The target is the putative outer membrane protein YiaT from Escherichia coli O157:H7.

Target sequence: SELSIGAGAAYNESPYRGYNENTKAIPLISYEGDSFYVRQTTLGFILSQSEKNELSLTASWMPLEFDPADNDDYAMQQLDKRDSTAMAGVAWYHHERWGTVKASAAADVLDNSNGWVGELSVFHKMQIGRLSLTPALGVLYYDENFSDYYYGISESESRRSGLASYSAQDAWVPYVSLTAKYPIGEHVVLMASAGYSELPEEITDSPMIDRNESFTFVTGVSWRF

Starting nanobody, numbered sequentially along the chain: EVQLVESGGRLVRTGGSLRLSCAASGFLDRIILTGWFRQAPGKEREVVAAISRSALVIWHADSVKGRFTISRDNAKNTVYLQMNSLKPEDTAVYYCAAGYSYLLGAEYYQYWGQGTQVTVSS

No experiment stands behind these structures or binding outcomes; all are computed predictions.

Problem: How does Y108H compare with the starting nanobody in predicted affinity?

Solution: It outperforms the start and becomes the running best. Neither tyrosine nor histidine at this CDR3 position keeps in touch with the target, so contacts do not explain the gain.

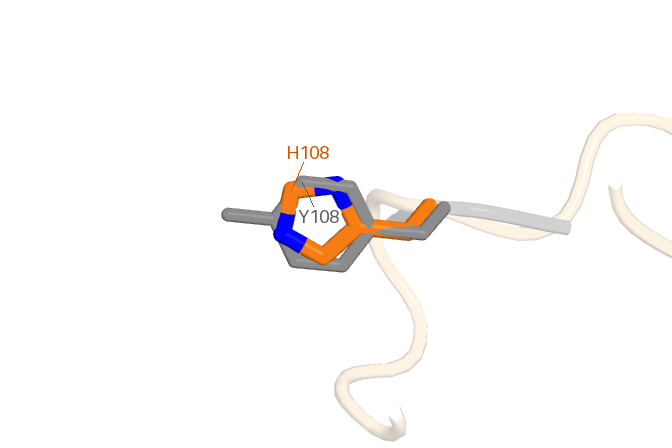
Y108H, with the old side chain gray and the new one orange; target residues, blue in close-ups, are too distant to appear. In every panel, a dashed line is a polar contact in that particular model; some don't hold up in repeat predictions, and the text doesn't count them.

Problem: Is predicted binding improved by L56R/G99S?

Solution: It appears so, and both swaps are kept. In CDR2, leucine 56 rests against target E201 and D205 without answering their charge. Arginine forms salt bridges with both, and with E202 on the same acidic helix. That probably drives the gain, since CDR3 position 99 makes no lasting contact, but neither swap is tested alone.

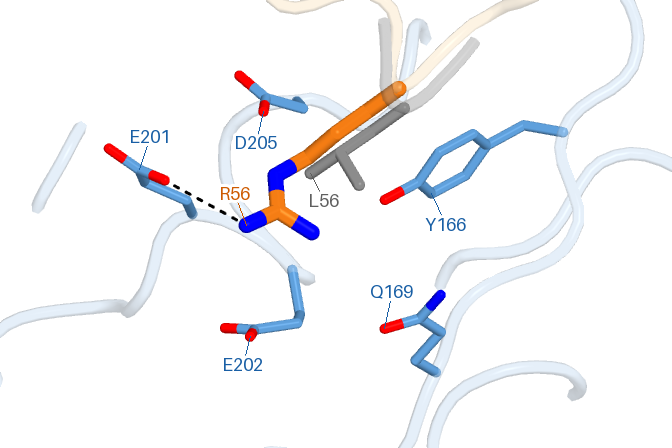
L56R with target Y166, Q169, E201, E202 and D205.

Problem: Is S52N predicted to bind better, worse or the same as the running best?

Solution: Better, and it carries forward. Serine 52 in CDR2 has no stable target partner, whereas the longer asparagine hydrogen-bonds to target D205. This seems to outweigh lost packing between binder V57 and target P207.

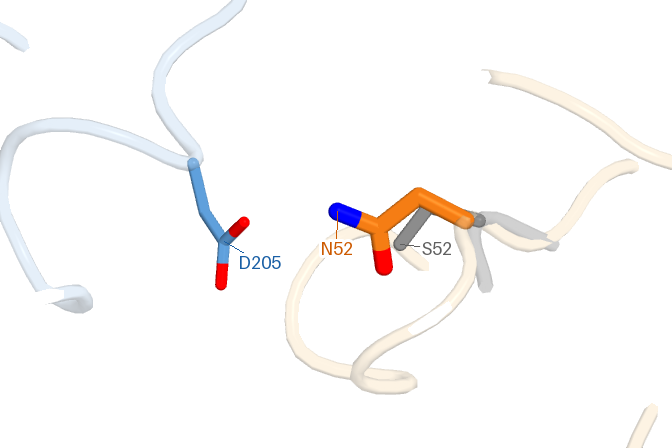
S52N with target D205.

Problem: Is L104Y expected to bind more strongly than the running best?

Solution: No, far more weakly, and it is dropped. Leucine 104 in CDR3 makes a backbone hydrogen bond with target G162 and lies against L163 and A164. A bulkier ring may not fit beside that loop, but the variant cannot be placed reliably on the target, so the cause is uncertain.

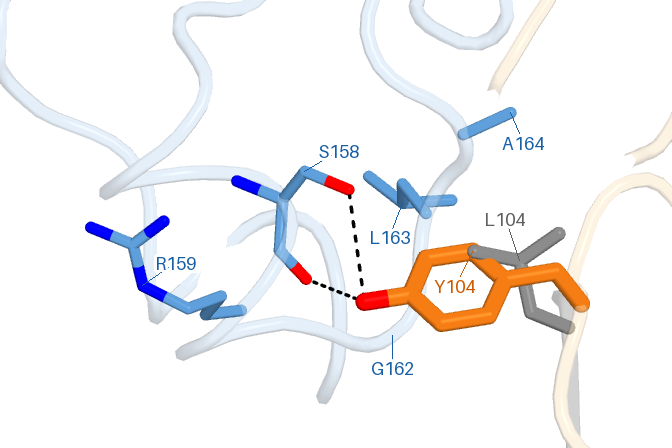
L104Y with target S158, R159, G162, L163 and A164.

Problem: Which direction does predicted binding move with S54R/R56K?

Solution: Downward, so neither CDR2 swap stays. Arginine 54 trades serine's hydrogen bond to target D205 for salt bridges with E201 and D205. However, lysine 56 merely leans on D205, giving up all three of that position's salt bridges, and binder N52 loses its hydrogen bond. Exactly how positive charge meets this helix seems to matter more than the total.

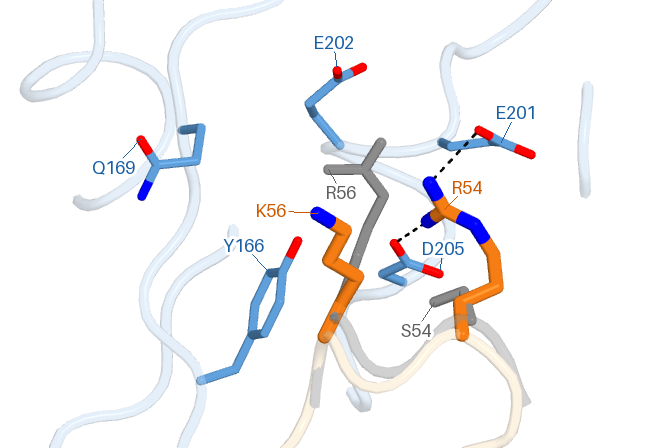
S54R/R56K with target Y166, Q169, E201, E202 and D205.

Problem: Does modelled binding get worse or better with A106P?

Solution: Most likely neither, and the running best stands. Neither residue at this CDR3 position engages the target. Binder N52 loses its bond to target D205, and binder R56 its packing against target E202, without evident cost.

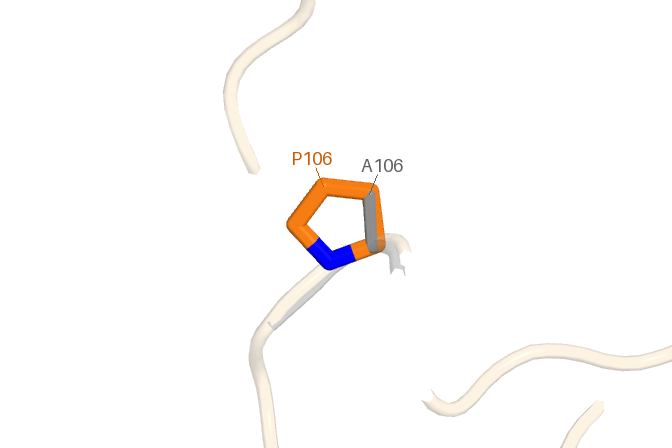
A106P, with no target residue near enough to draw.

Problem: How does S54H/V57L compare with the running best in predicted affinity?

Solution: It matches closely and is not kept. In CDR2, histidine 54 hydrogen-bonds to target E201 as well as D205, while leucine 57 extends valine's contact with target Y166 to A164 and P207. Binder R56 gains contact with target Y166 but loses its salt bridge to E202, so gains and losses may cancel.

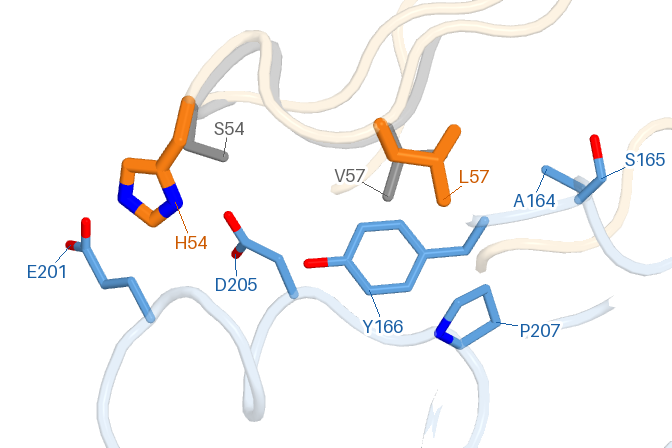
S54H/V57L with target A164, S165, Y166, E201, D205 and P207.

Problem: Is the binder improved by S54K?

Solution: It appears not; predicted binding worsens sharply, and serine stays. Lysine gains a salt bridge to target E201 but gives up serine's bond to D205. Binder N52 and Y102 also lose their bonds to D205, and binder R56 its bridge to E201. As in the S54R/R56K round, a long cation here seems to disrupt its neighbours.

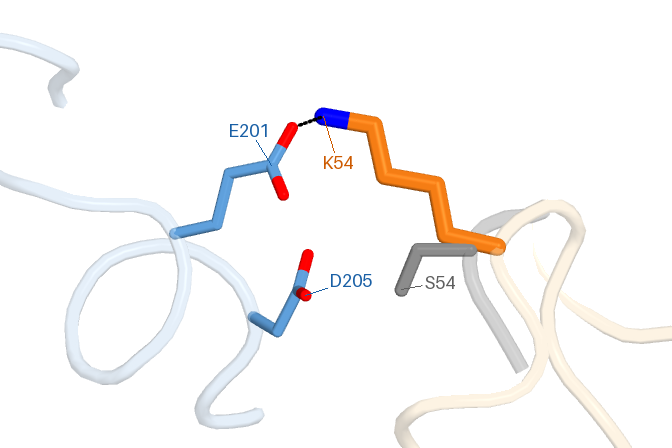
S54K with target E201 and D205.

Problem: Is R53K/A106P predicted to bind better, worse or the same as the running best?

Solution: About the same, so it is set aside. Neither CDR2 position 53 nor CDR3 position 106 holds on to the target, before or after. Shifts elsewhere, including a new hydrogen bond from binder W59 to target S158, bring no net benefit.

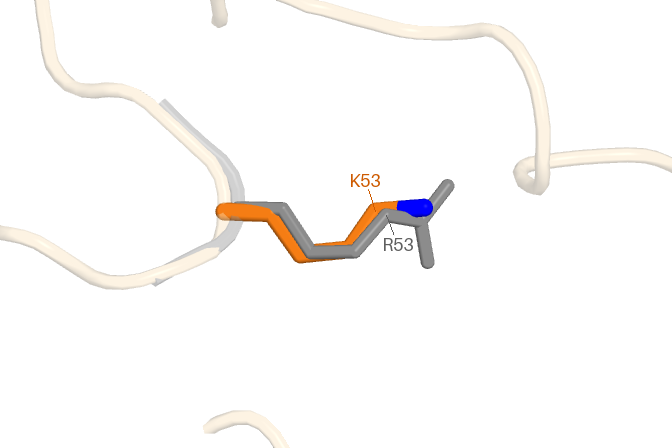
R53K, with no target residue within drawing range.

Problem: Is Y100R expected to bind more strongly than the running best?

Solution: No, it is roughly equivalent, and tyrosine stays. Neither side chain at this CDR3 position finds a consistent target partner, which may be why the added charge matters little.

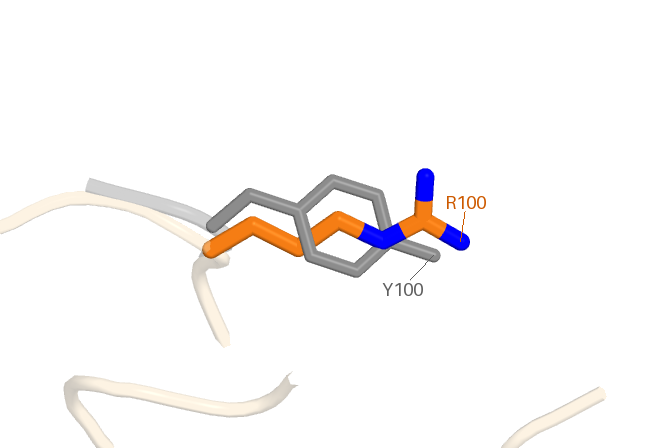
Y100R, with no target residue close enough to show.

Problem: Which direction does predicted binding move with N52S/A55G?

Solution: Downward, and the pair is dropped. Restoring serine removes the hydrogen bond from position 52 to target D205, while position 55, also in CDR2, has no regular contact either way. The earlier S52N round points to the lost asparagine, although glycine's flexibility could contribute.

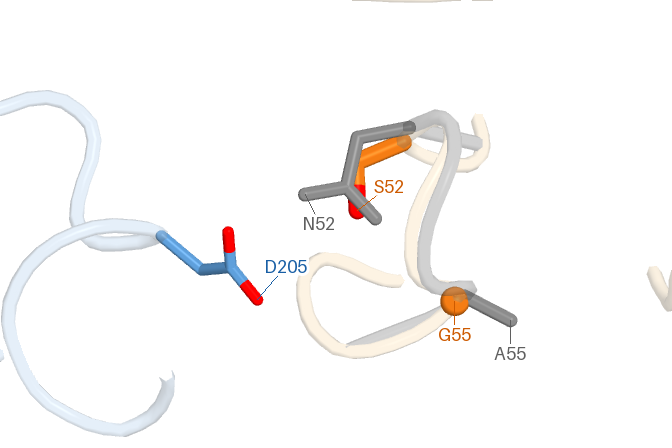
N52S/A55G with target D205.

Problem: Does modelled binding get worse or better with A55G/H108Y?

Solution: Most likely neither, so the running best is unchanged. Neither position has a persistent target contact. Undoing Y108H costs nothing apparent alongside A55G, so histidine's advantage may depend on context; the contacts do not settle this.

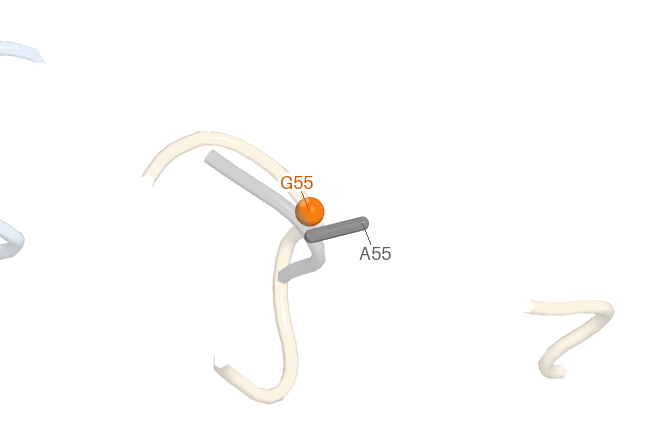
A55G, with the target too distant to draw.

Problem: How does V57L/Y102W compare with the running best in predicted affinity?

Solution: It is a close match and is not adopted. In CDR3, tryptophan 102 keeps the backbone bond to target A164 and the contact with P207, but replaces tyrosine's hydrogen bond to the D205 backbone with packing. Leucine 57 again reaches beyond target Y166 to A164 and P207.

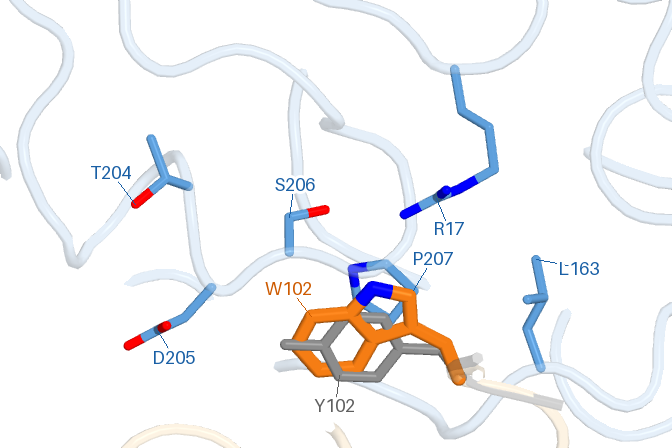
Y102W with target R17, L163, T204, D205, S206 and P207.

Problem: Is the binder improved by Y109W?

Solution: It appears not; predicted binding hardly changes, and tyrosine remains. Neither ring at this CDR3 position settles against the target. Binder framework residue D62 gains a salt bridge to target R159 but also approaches the like-charged E155, effects that may offset each other.

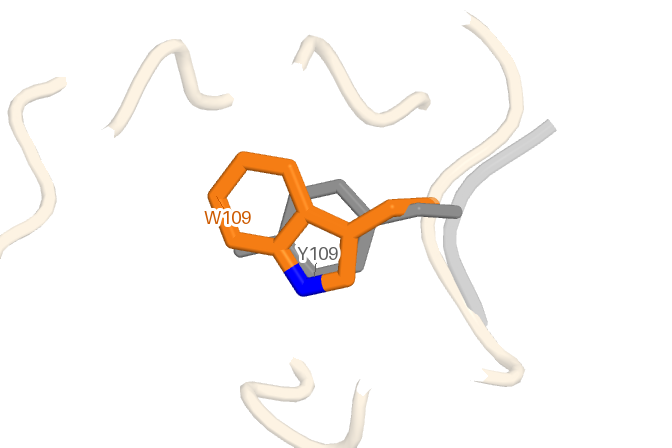
Y109W, with no target residue near enough to appear.

Problem: Is Y102W alone predicted to bind better, worse or the same as the running best?

Solution: Worse, so it is rejected. Tryptophan keeps the backbone bond to target A164 and spreads over D205, S206 and P207, but that apparently cannot replace tyrosine's hydrogen bond to the D205 backbone. The level result for V57L/Y102W suggests that leucine 57 compensates in that pair.

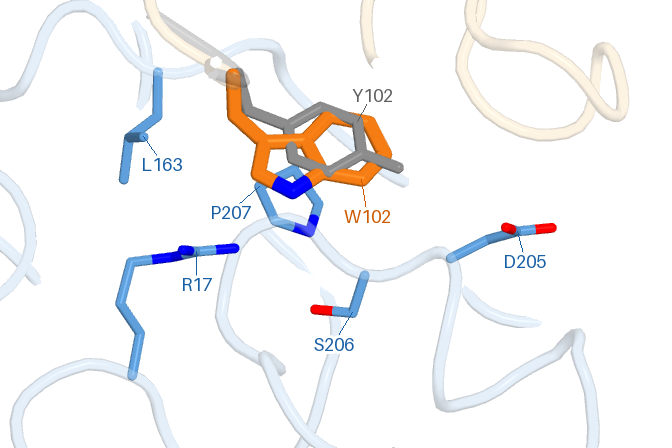
Y102W with target R17, L163, D205, S206 and P207.

Problem: Is L103S expected to bind more strongly than the running best?

Solution: No, more weakly, and leucine stays. Leucine 103 in CDR3 nestles against target G162 and L163, which the small, polar serine only grazes. Lost hydrophobic contact is the likely cause, though the salt bridge from binder K65 to target E155 also disappears.

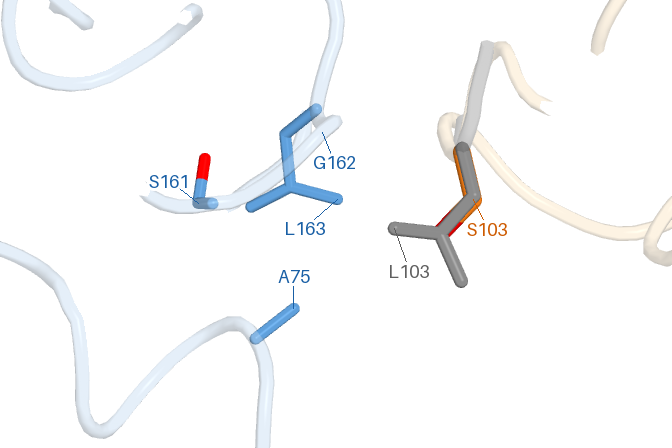
L103S with target A75, S161, G162 and L163.

The best design overall carries S52N/L56R/G99S/Y108H and is predicted to bind far better than the start.

Final sequence: EVQLVESGGRLVRTGGSLRLSCAASGFLDRIILTGWFRQAPGKEREVVAAINRSARVIWHADSVKGRFTISRDNAKNTVYLQMNSLKPEDTAVYYCAASYSYLLGAEHYQYWGQGTQVTVSS

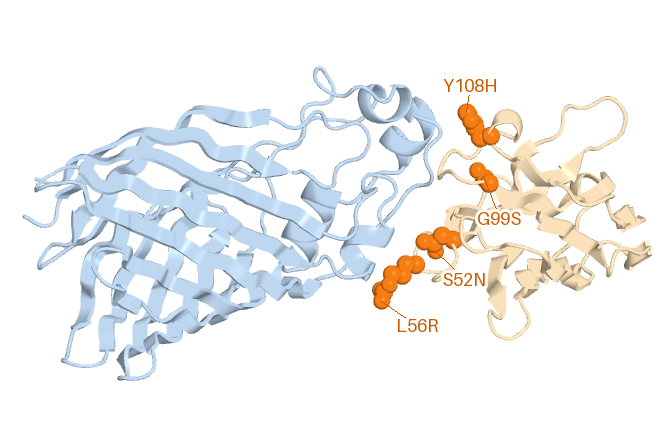
The final complex, with the target pale blue, the binder pale orange and side chains that differ from the start as orange spheres.

The predictions favor a binder that meets two neighbouring surfaces with different chemistry. At the target's acidic helix, they favor arginine at binder position 56, bridging target E201, E202 and D205, with compact hydrogen-bond donors, binder N52 and S54, converging on D205. Histidine at 54 is tolerated alongside V57L, but both variants with a long cation there fare worse.

Along the target's G162–A164 loop, they favor leucines at binder positions 103 and 104 and tyrosine at 102, which combine packing with backbone hydrogen bonds. Binder V57 and W59 add hydrophobic contact with target Y166 and A164, and binder K65 pairs with target E155. The swaps to avoid here are tyrosine at 104, serine at 103 and tryptophan at 102 on its own. On either surface, the predictions disfavor adding a contact at the expense of those already in place.